# A nanobody on an iron-sulfur cluster biosynthesis family protein

The target is an iron-sulfur cluster biosynthesis family protein from Bacillaceae, and the sequence shown may be only one domain of it.

Target sequence: MNIYITESAETELLSRRPELTSNLLLIKFDIDGCGCVVSGVSKLIEVKEISEGEELLLCNSKCLKVAVQTQYKWAYDNTIIIEYSTTAKMFQLKSPNEMLNPRMMFVPLV

The binder is a nanobody, numbered like the target by simple sequential count along the chain shown.

Starting binder sequence: QVQLVETGGGSVQAGDSLTLSCAASERISSFGMIGWYRQVPGKEREPVAALAIVSGYANYADSVEGRFTISRDNAKNTMYLRMSSLKPEDTAVYYCAARRPNSGDVGFDYWGQGTQVTVSS

Folding the sequences together gives this model.
Amino acid sequence: MNIYITESAETELLSRRPELTSNLLLIKFDIDGCGCVVSGVSKLIEVKEISEGEELLLCNSKCLKVAVQTQYKWAYDNTIIIEYSTTAKMFQLKSPNEMLNPRMMFVPLV
Amino acid sequence: QVQLVETGGGSVQAGDSLTLSCAASERISSFGMIGWYRQVPGKEREPVAALAIVSGYANYADSVEGRFTISRDNAKNTMYLRMSSLKPEDTAVYYCAARRPNSGDVGFDYWGQGTQVTVSS
């Protein structure tokens, strides 16, 4: 499983947070734990380090490192893509054949 | 509302094979991903196999890789889990699951009611 960051997404991320050259990105889902599977959406979160249950993906970027929660890796295709839509002014999470989140929030470190 | 119905569960002996079926109320080609999960009483539901519909990319849990195969038949609107070399530790309730493409979430939206598989030593 790998991740591709588009040129537009890399540029936008580094413009907002140059610190991402030293920090990492985490794709995170919040899931309601009531026995019902739903309500979380993917977010792109800046973190200083990965935690237990998180793993780095093979990434095309020389500057950015991206991790996912291991337990949700099963729900992805072989490749996922971080895009920035200049028209929508939003990050997007996709696979080659599926839009996973058309409006993915980026959450920087405070 | 998508409905998923599992069939094919039952009691078998260790080393046997069993194929589970999951009939969908609409075409399998309408999903982005399909999968099978299982649950042992008192434990959390765990993934067994998943299949990305367009790419054909399949994932398996380490414990079942080489023994289980996920597949589908578009004409019958049915997905399958072929289980071979069954072990007592494969005893669980098996659930099929699906999600639409472009759902805005990687989780599975639709779940079956489950079918029991019991493997005796």

Both the structures and the outcomes described here are computed by a structure prediction model, and no experiment has tested them.

## CDR3 and the floor of CDR2

The first step made the swap G107->K in the binder's CDR3. G107 had no lasting contact with the target. Binding was predicted to improve relative to the working design, which at this point was the starting binder, so K107 was carried forward. The new side chain lay against the target's F29 and Y72. Nearby, the backbone of N102 gained a hydrogen bond to target E98 and F108 met A75, while N102 lost its packing on M99 and D105 its backbone hydrogen bond with L100. Lysine's long chain probably helped by reaching target surface that glycine could not.

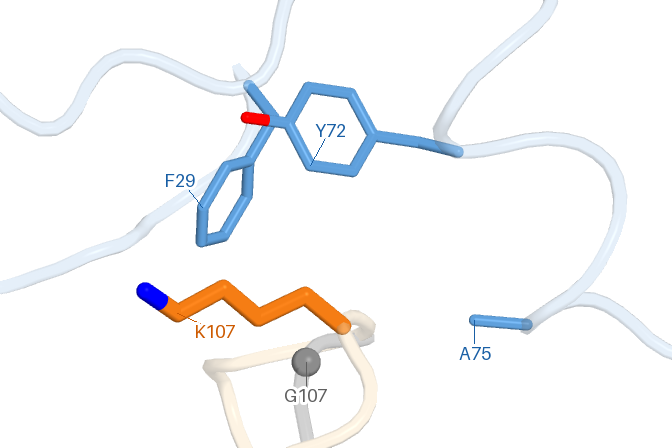
G107->K, with the old side chain in gray, the new one in orange and target residues F29, Y72 and A75 in blue. Here and below, any dashes link polar atoms that lie close in one sampled model; the text counts only contacts that most of the models share.

The next step turned to CDR2 with A50->Y. A50 sat close to the target's W74, touching it only lightly. With Y50 in place, the target was predicted to be engaged far worse than by the working design, which therefore stayed as it was. The model could not settle on a reliable placement for the complex, so there are no new contacts to read. Tyrosine is much larger than alanine, and the likely problem is a lack of room beside W74.

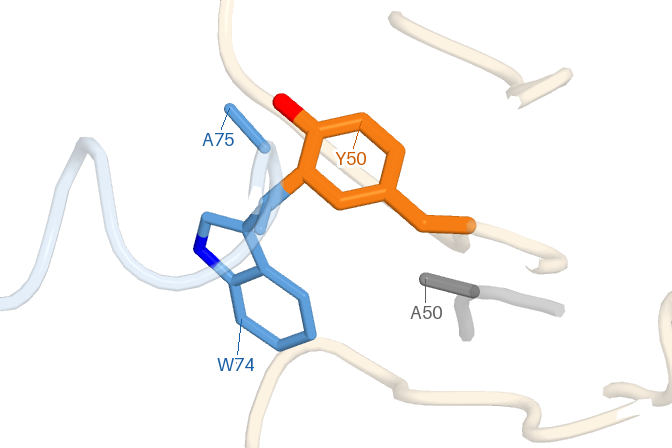
A50->Y in CDR2, drawn with target residues W74 and A75.

Back in CDR3, the following step was V106->D. V106 rested on the target's F29, Y76 and L100, a largely apolar group. The swap was predicted to weaken binding severely, and V106 was kept. Again no trustworthy arrangement of the two proteins emerged. Aspartate brings a negative charge to a place where valine had been among greasy and aromatic neighbors, which plausibly accounts for the loss.

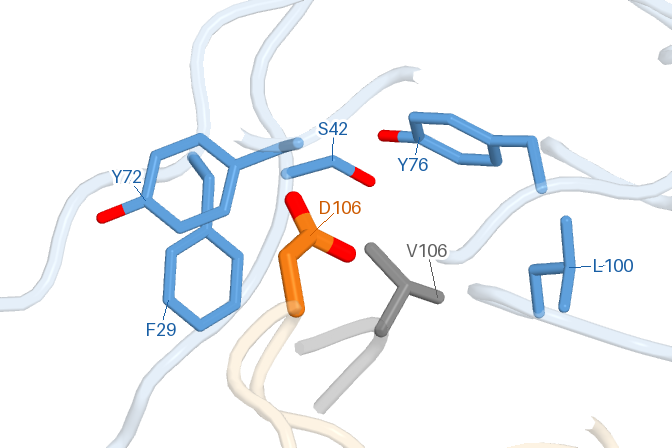
V106->D, with the variant laid onto the earlier design's pose, near target residues F29, S42, Y72, Y76 and L100.

Two CDR3 swaps then came together, P101->R and G104->M. P101 packed on the target's E98, and G104 only grazed a group of residues that included F29, V41 and L100. The pair was predicted to give improved binding relative to the working design, and both were carried forward. R101 kept contact with E98 and its side chain formed a hydrogen bond to the backbone of N97. M104 packed on V41 and P102, and D105 now touched S39. Both new side chains offer more reach than the old ones, but this step cannot divide the credit between them.

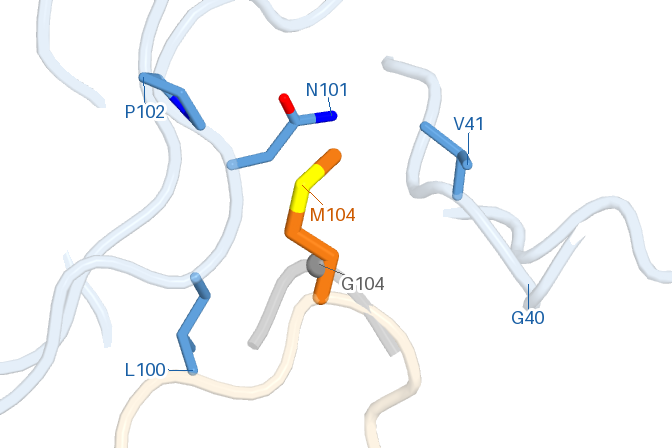
G104->M, one of the paired swaps, with target residues G40, V41, L100, N101 and P102.

## CDR1 and CDR2 across the target's helix end

In CDR1, the step was M33->F. M33 packed on the target's A75 and Y76. With F33 in place, the target was predicted to be engaged less well than by the working design, so methionine stayed. The phenylalanine held both old contacts and added D77, yet A52 lost D77, R101 lost E98 and D105 lost S39. Phenylalanine's stiffer, bulkier ring may have cost more among its neighbors than it earned at its own position.

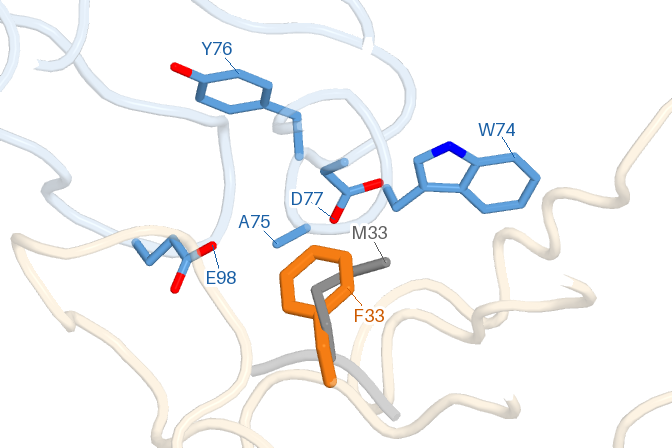
M33->F in CDR1, with target residues W74, A75, Y76, D77 and E98.

V54->P came next, in CDR2, where V54 packed on the target's N97. This swap was predicted to weaken binding, and it was not adopted. P54 still packed on N97, so the local contact does not explain the result. Elsewhere, A61 gained contact with W74, but R101 lost its hydrogen bond to the backbone of N97 and V106 its packing on L100. Proline's rigidity may have disturbed the surrounding fit, though that is only a guess.

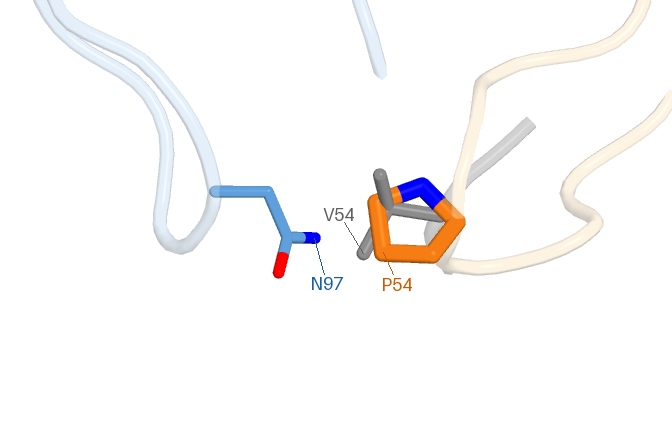
V54->P in CDR2, beside target residue N97.

Two positions earlier in the same loop, A52->N was tried. A52 packed on the target's D77. Predicted binding was much weakened relative to the working design, which kept its alanine. N52 made only glancing contact with D77 and E98. Y57 gained a hydrogen bond to N78 but lost its packing on D77, and R101 lost its contacts with both N97 and E98. The larger, polar asparagine probably sat less comfortably than alanine in this close space.

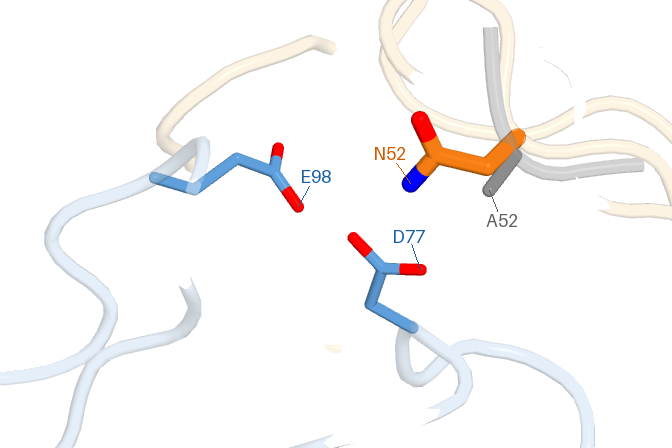
A52->N in CDR2, with target residues D77 and E98.

In CDR1 again, the step was G32->L. G32 came near the target's E98 without really packing on it. With L32 in place, the target was predicted to be held far less well than by the working design, and glycine was retained. The leucine also did no more than brush E98. A61 picked up W74, while Y57 lost D77, R99 lost its packing on A75 and R101 lost its hydrogen bond to N97. A bulky apolar side chain probably finds little to gain beside a charged glutamate.

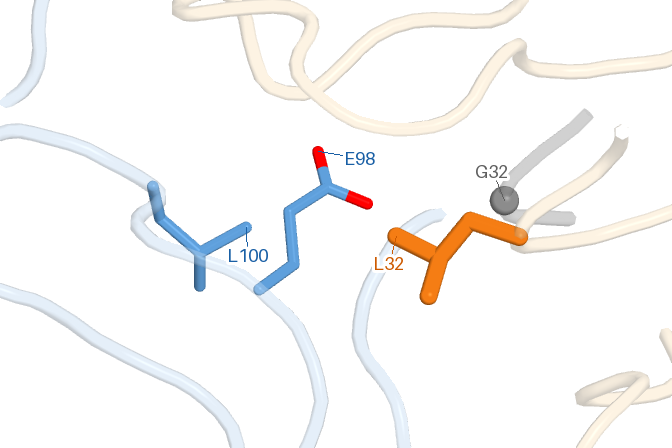
G32->L in CDR1, with target residues E98 and L100.

## The CDR3 loop and Y57

The next step revisited position 107 with K107->F. K107 packed on the target's Y72. The swap was predicted to have almost no effect on binding, so the working design kept its lysine. F107 reached I31 and G40 as well as Y72, but D105 let go of S39 and V106 of A75. The aromatic ring suits Y72, and its extra contacts may simply have been offset by those losses.

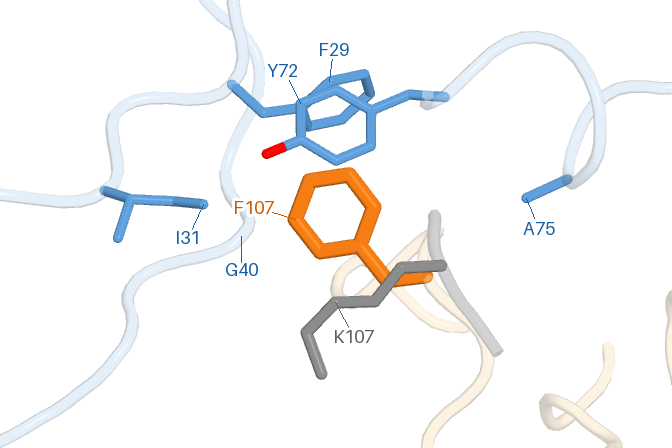
K107->F, with target residues F29, I31, G40, Y72 and A75.

In CDR2, Y57->M replaced a tyrosine that packed on the target's D77 and N78. Binding was predicted to be weakened relative to the working design, and Y57 remained. M57 merely skimmed the same two residues. Methionine is apolar like much of tyrosine but has no flat ring, and that missing surface is a reasonable explanation.

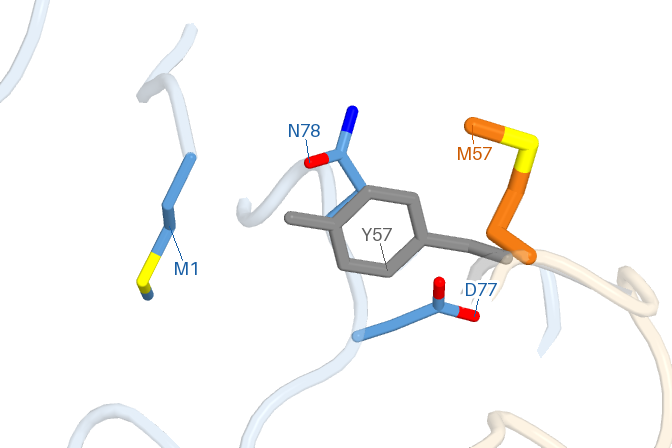
Y57->M in CDR2, with target residues M1, D77 and N78.

Another pair followed in CDR3, M104->G with K107->F. M104 packed on the target's V41 and P102, and K107 on Y72. With both in place, the target was predicted to be engaged worse than by the working design, and neither was kept. G104 had only faint contacts, while F107 spread over F29, I31, S39, G40 and Y72. A61 gained W74 and D105 regained its backbone hydrogen bond with L100, but R99 lost A75 and F108 lost W74. Since K107->F alone had been nearly neutral, the missing methionine side chain is the likelier cause.

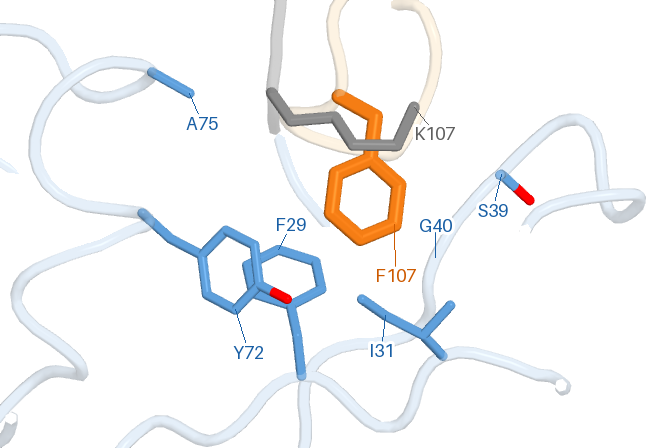
K107->F, from the step that paired it with M104->G, with target residues F29, I31, S39, G40, Y72 and A75.

The step after that was V106->F, where V106 packed on the target's F29, A75, Y76 and L100. The swap was predicted to weaken binding, and valine stayed. F106 kept F29, Y76 and L100 and added S42, but it lost A75, and Y57 lost D77. Phenylalanine is apolar like valine, so size is the more probable difficulty here.

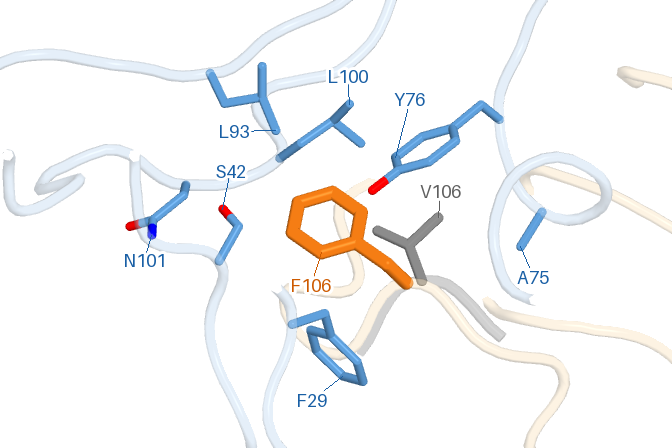
V106->F, with target residues F29, S42, A75, Y76, L93, L100 and N101.

N102->T tested a residue with several roles. N102 packed on the target's E98, its backbone formed a hydrogen bond to E98, and its side chain formed another to the backbone of M99. Predicted binding was weakened relative to the working design, so asparagine was kept. T102 had no lasting target contact, and M33 and R99 both lost A75 while R101 lost its hydrogen bond to N97. Threonine is smaller and lacks asparagine's amide group, which may be why it could not stand in.

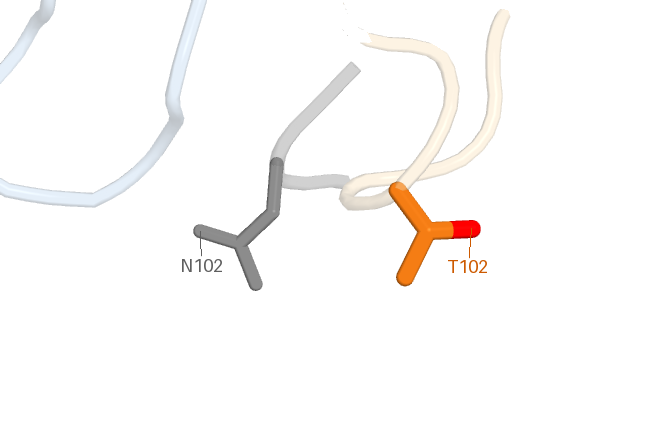
N102->T, with the old binder laid onto the new pose; no target residue is close enough to be drawn.

Position 57 came up again with Y57->F, the tyrosine still packing on the target's D77 and N78. With F57 in place, the target was predicted to be engaged about as well as by the working design, which was left unchanged. The phenylalanine packed on N78 but no longer on D77. This swap removes only the hydroxyl group, so the ring appears to matter more than the polar tip.

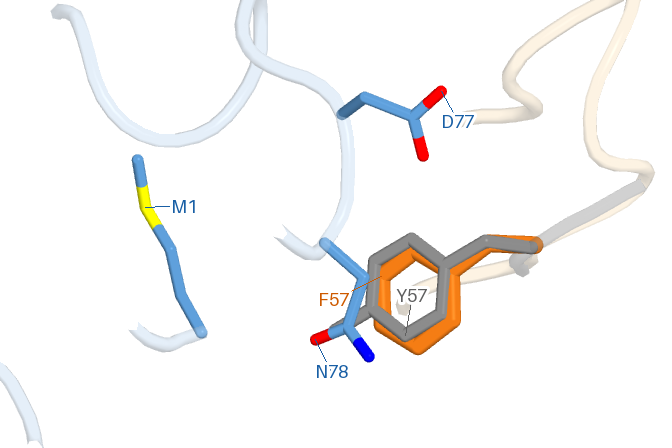
Y57->F in CDR2, with target residues M1, D77 and N78.

## CDR3 beside the F29 loop

The next swap was D105->P. D105 packed on the target's S39. It was predicted to improve binding, and P105 joined the working design. The proline packed on F29 and G40, although Y57 lost D77 and R101 lost E98. An uncharged, apolar side chain probably suits the neighborhood of F29 better than aspartate does.

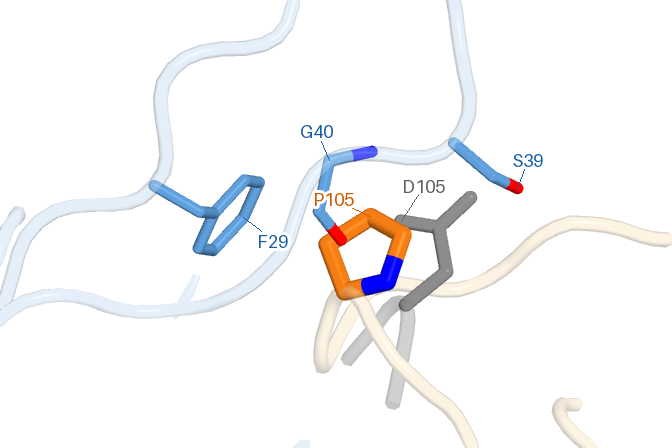
D105->P, with target residues F29, S39 and G40.

With P105 present, K107->F was tried once more. K107 now packed on the target's I31 and Y72. Binding was predicted to be weakened relative to the working design, and lysine stayed. F107 packed on Y72 alone, and P105 lost G40, though R101 regained E98. The lost contacts with I31 and G40 may together have outweighed that gain.

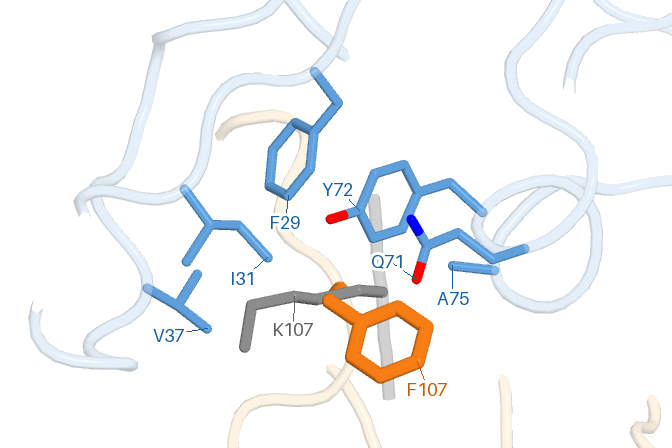
K107->F in the design carrying P105, with target residues F29, I31, V37, Q71, Y72 and A75.

The best design overall was therefore the one reached with D105->P. It carries P101->R, G104->M, D105->P and G107->K, and its predicted binding is far better than that of the starting binder.

Final binder sequence: QVQLVETGGGSVQAGDSLTLSCAASERISSFGMIGWYRQVPGKEREPVAALAIVSGYANYADSVEGRFTISRDNAKNTMYLRMSSLKPEDTAVYYCAARRRNSMPVKFDYWGQGTQVTVSS

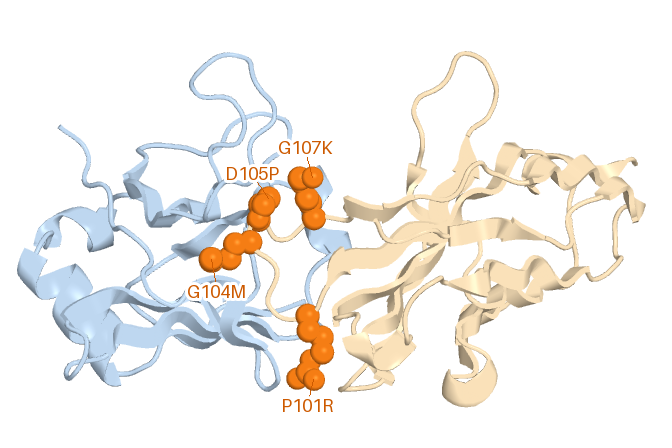
The whole final complex, with the target in pale blue, the binder in pale orange and the side chains that differ from the start as orange spheres.

## What this target wants from a binder

The predictions favor a CDR3 that covers the target's F29, Y72, A75, Y76 and L100 with side chains of the right size. Position 106 wants a compact apolar residue: valine did better than charged aspartate or bulky phenylalanine. Position 105 favors proline over aspartate. At 107, lysine was better than glycine, while phenylalanine ranged from equal to worse depending on its surroundings. Methionine at 104 looks useful, but it was only ever changed alongside another residue, and so was arginine at 101. Asparagine at 102 is best kept for its links to E98 and M99.

In CDR2, small alanines at 50 and 52 are favored beside W74 and D77, valine is preferred to proline at 54, and position 57 wants an aromatic ring, with or without the hydroxyl. In CDR1, glycine at 32 and methionine at 33 did better than the larger or stiffer replacements tried. R99, which forms a salt bridge with E98, and S55, which forms a hydrogen bond to D77, were never varied, so their importance is inferred from contacts alone. The main things to avoid are added bulk in the close-fitting parts of CDR1 and CDR2, and a negative charge at position 106.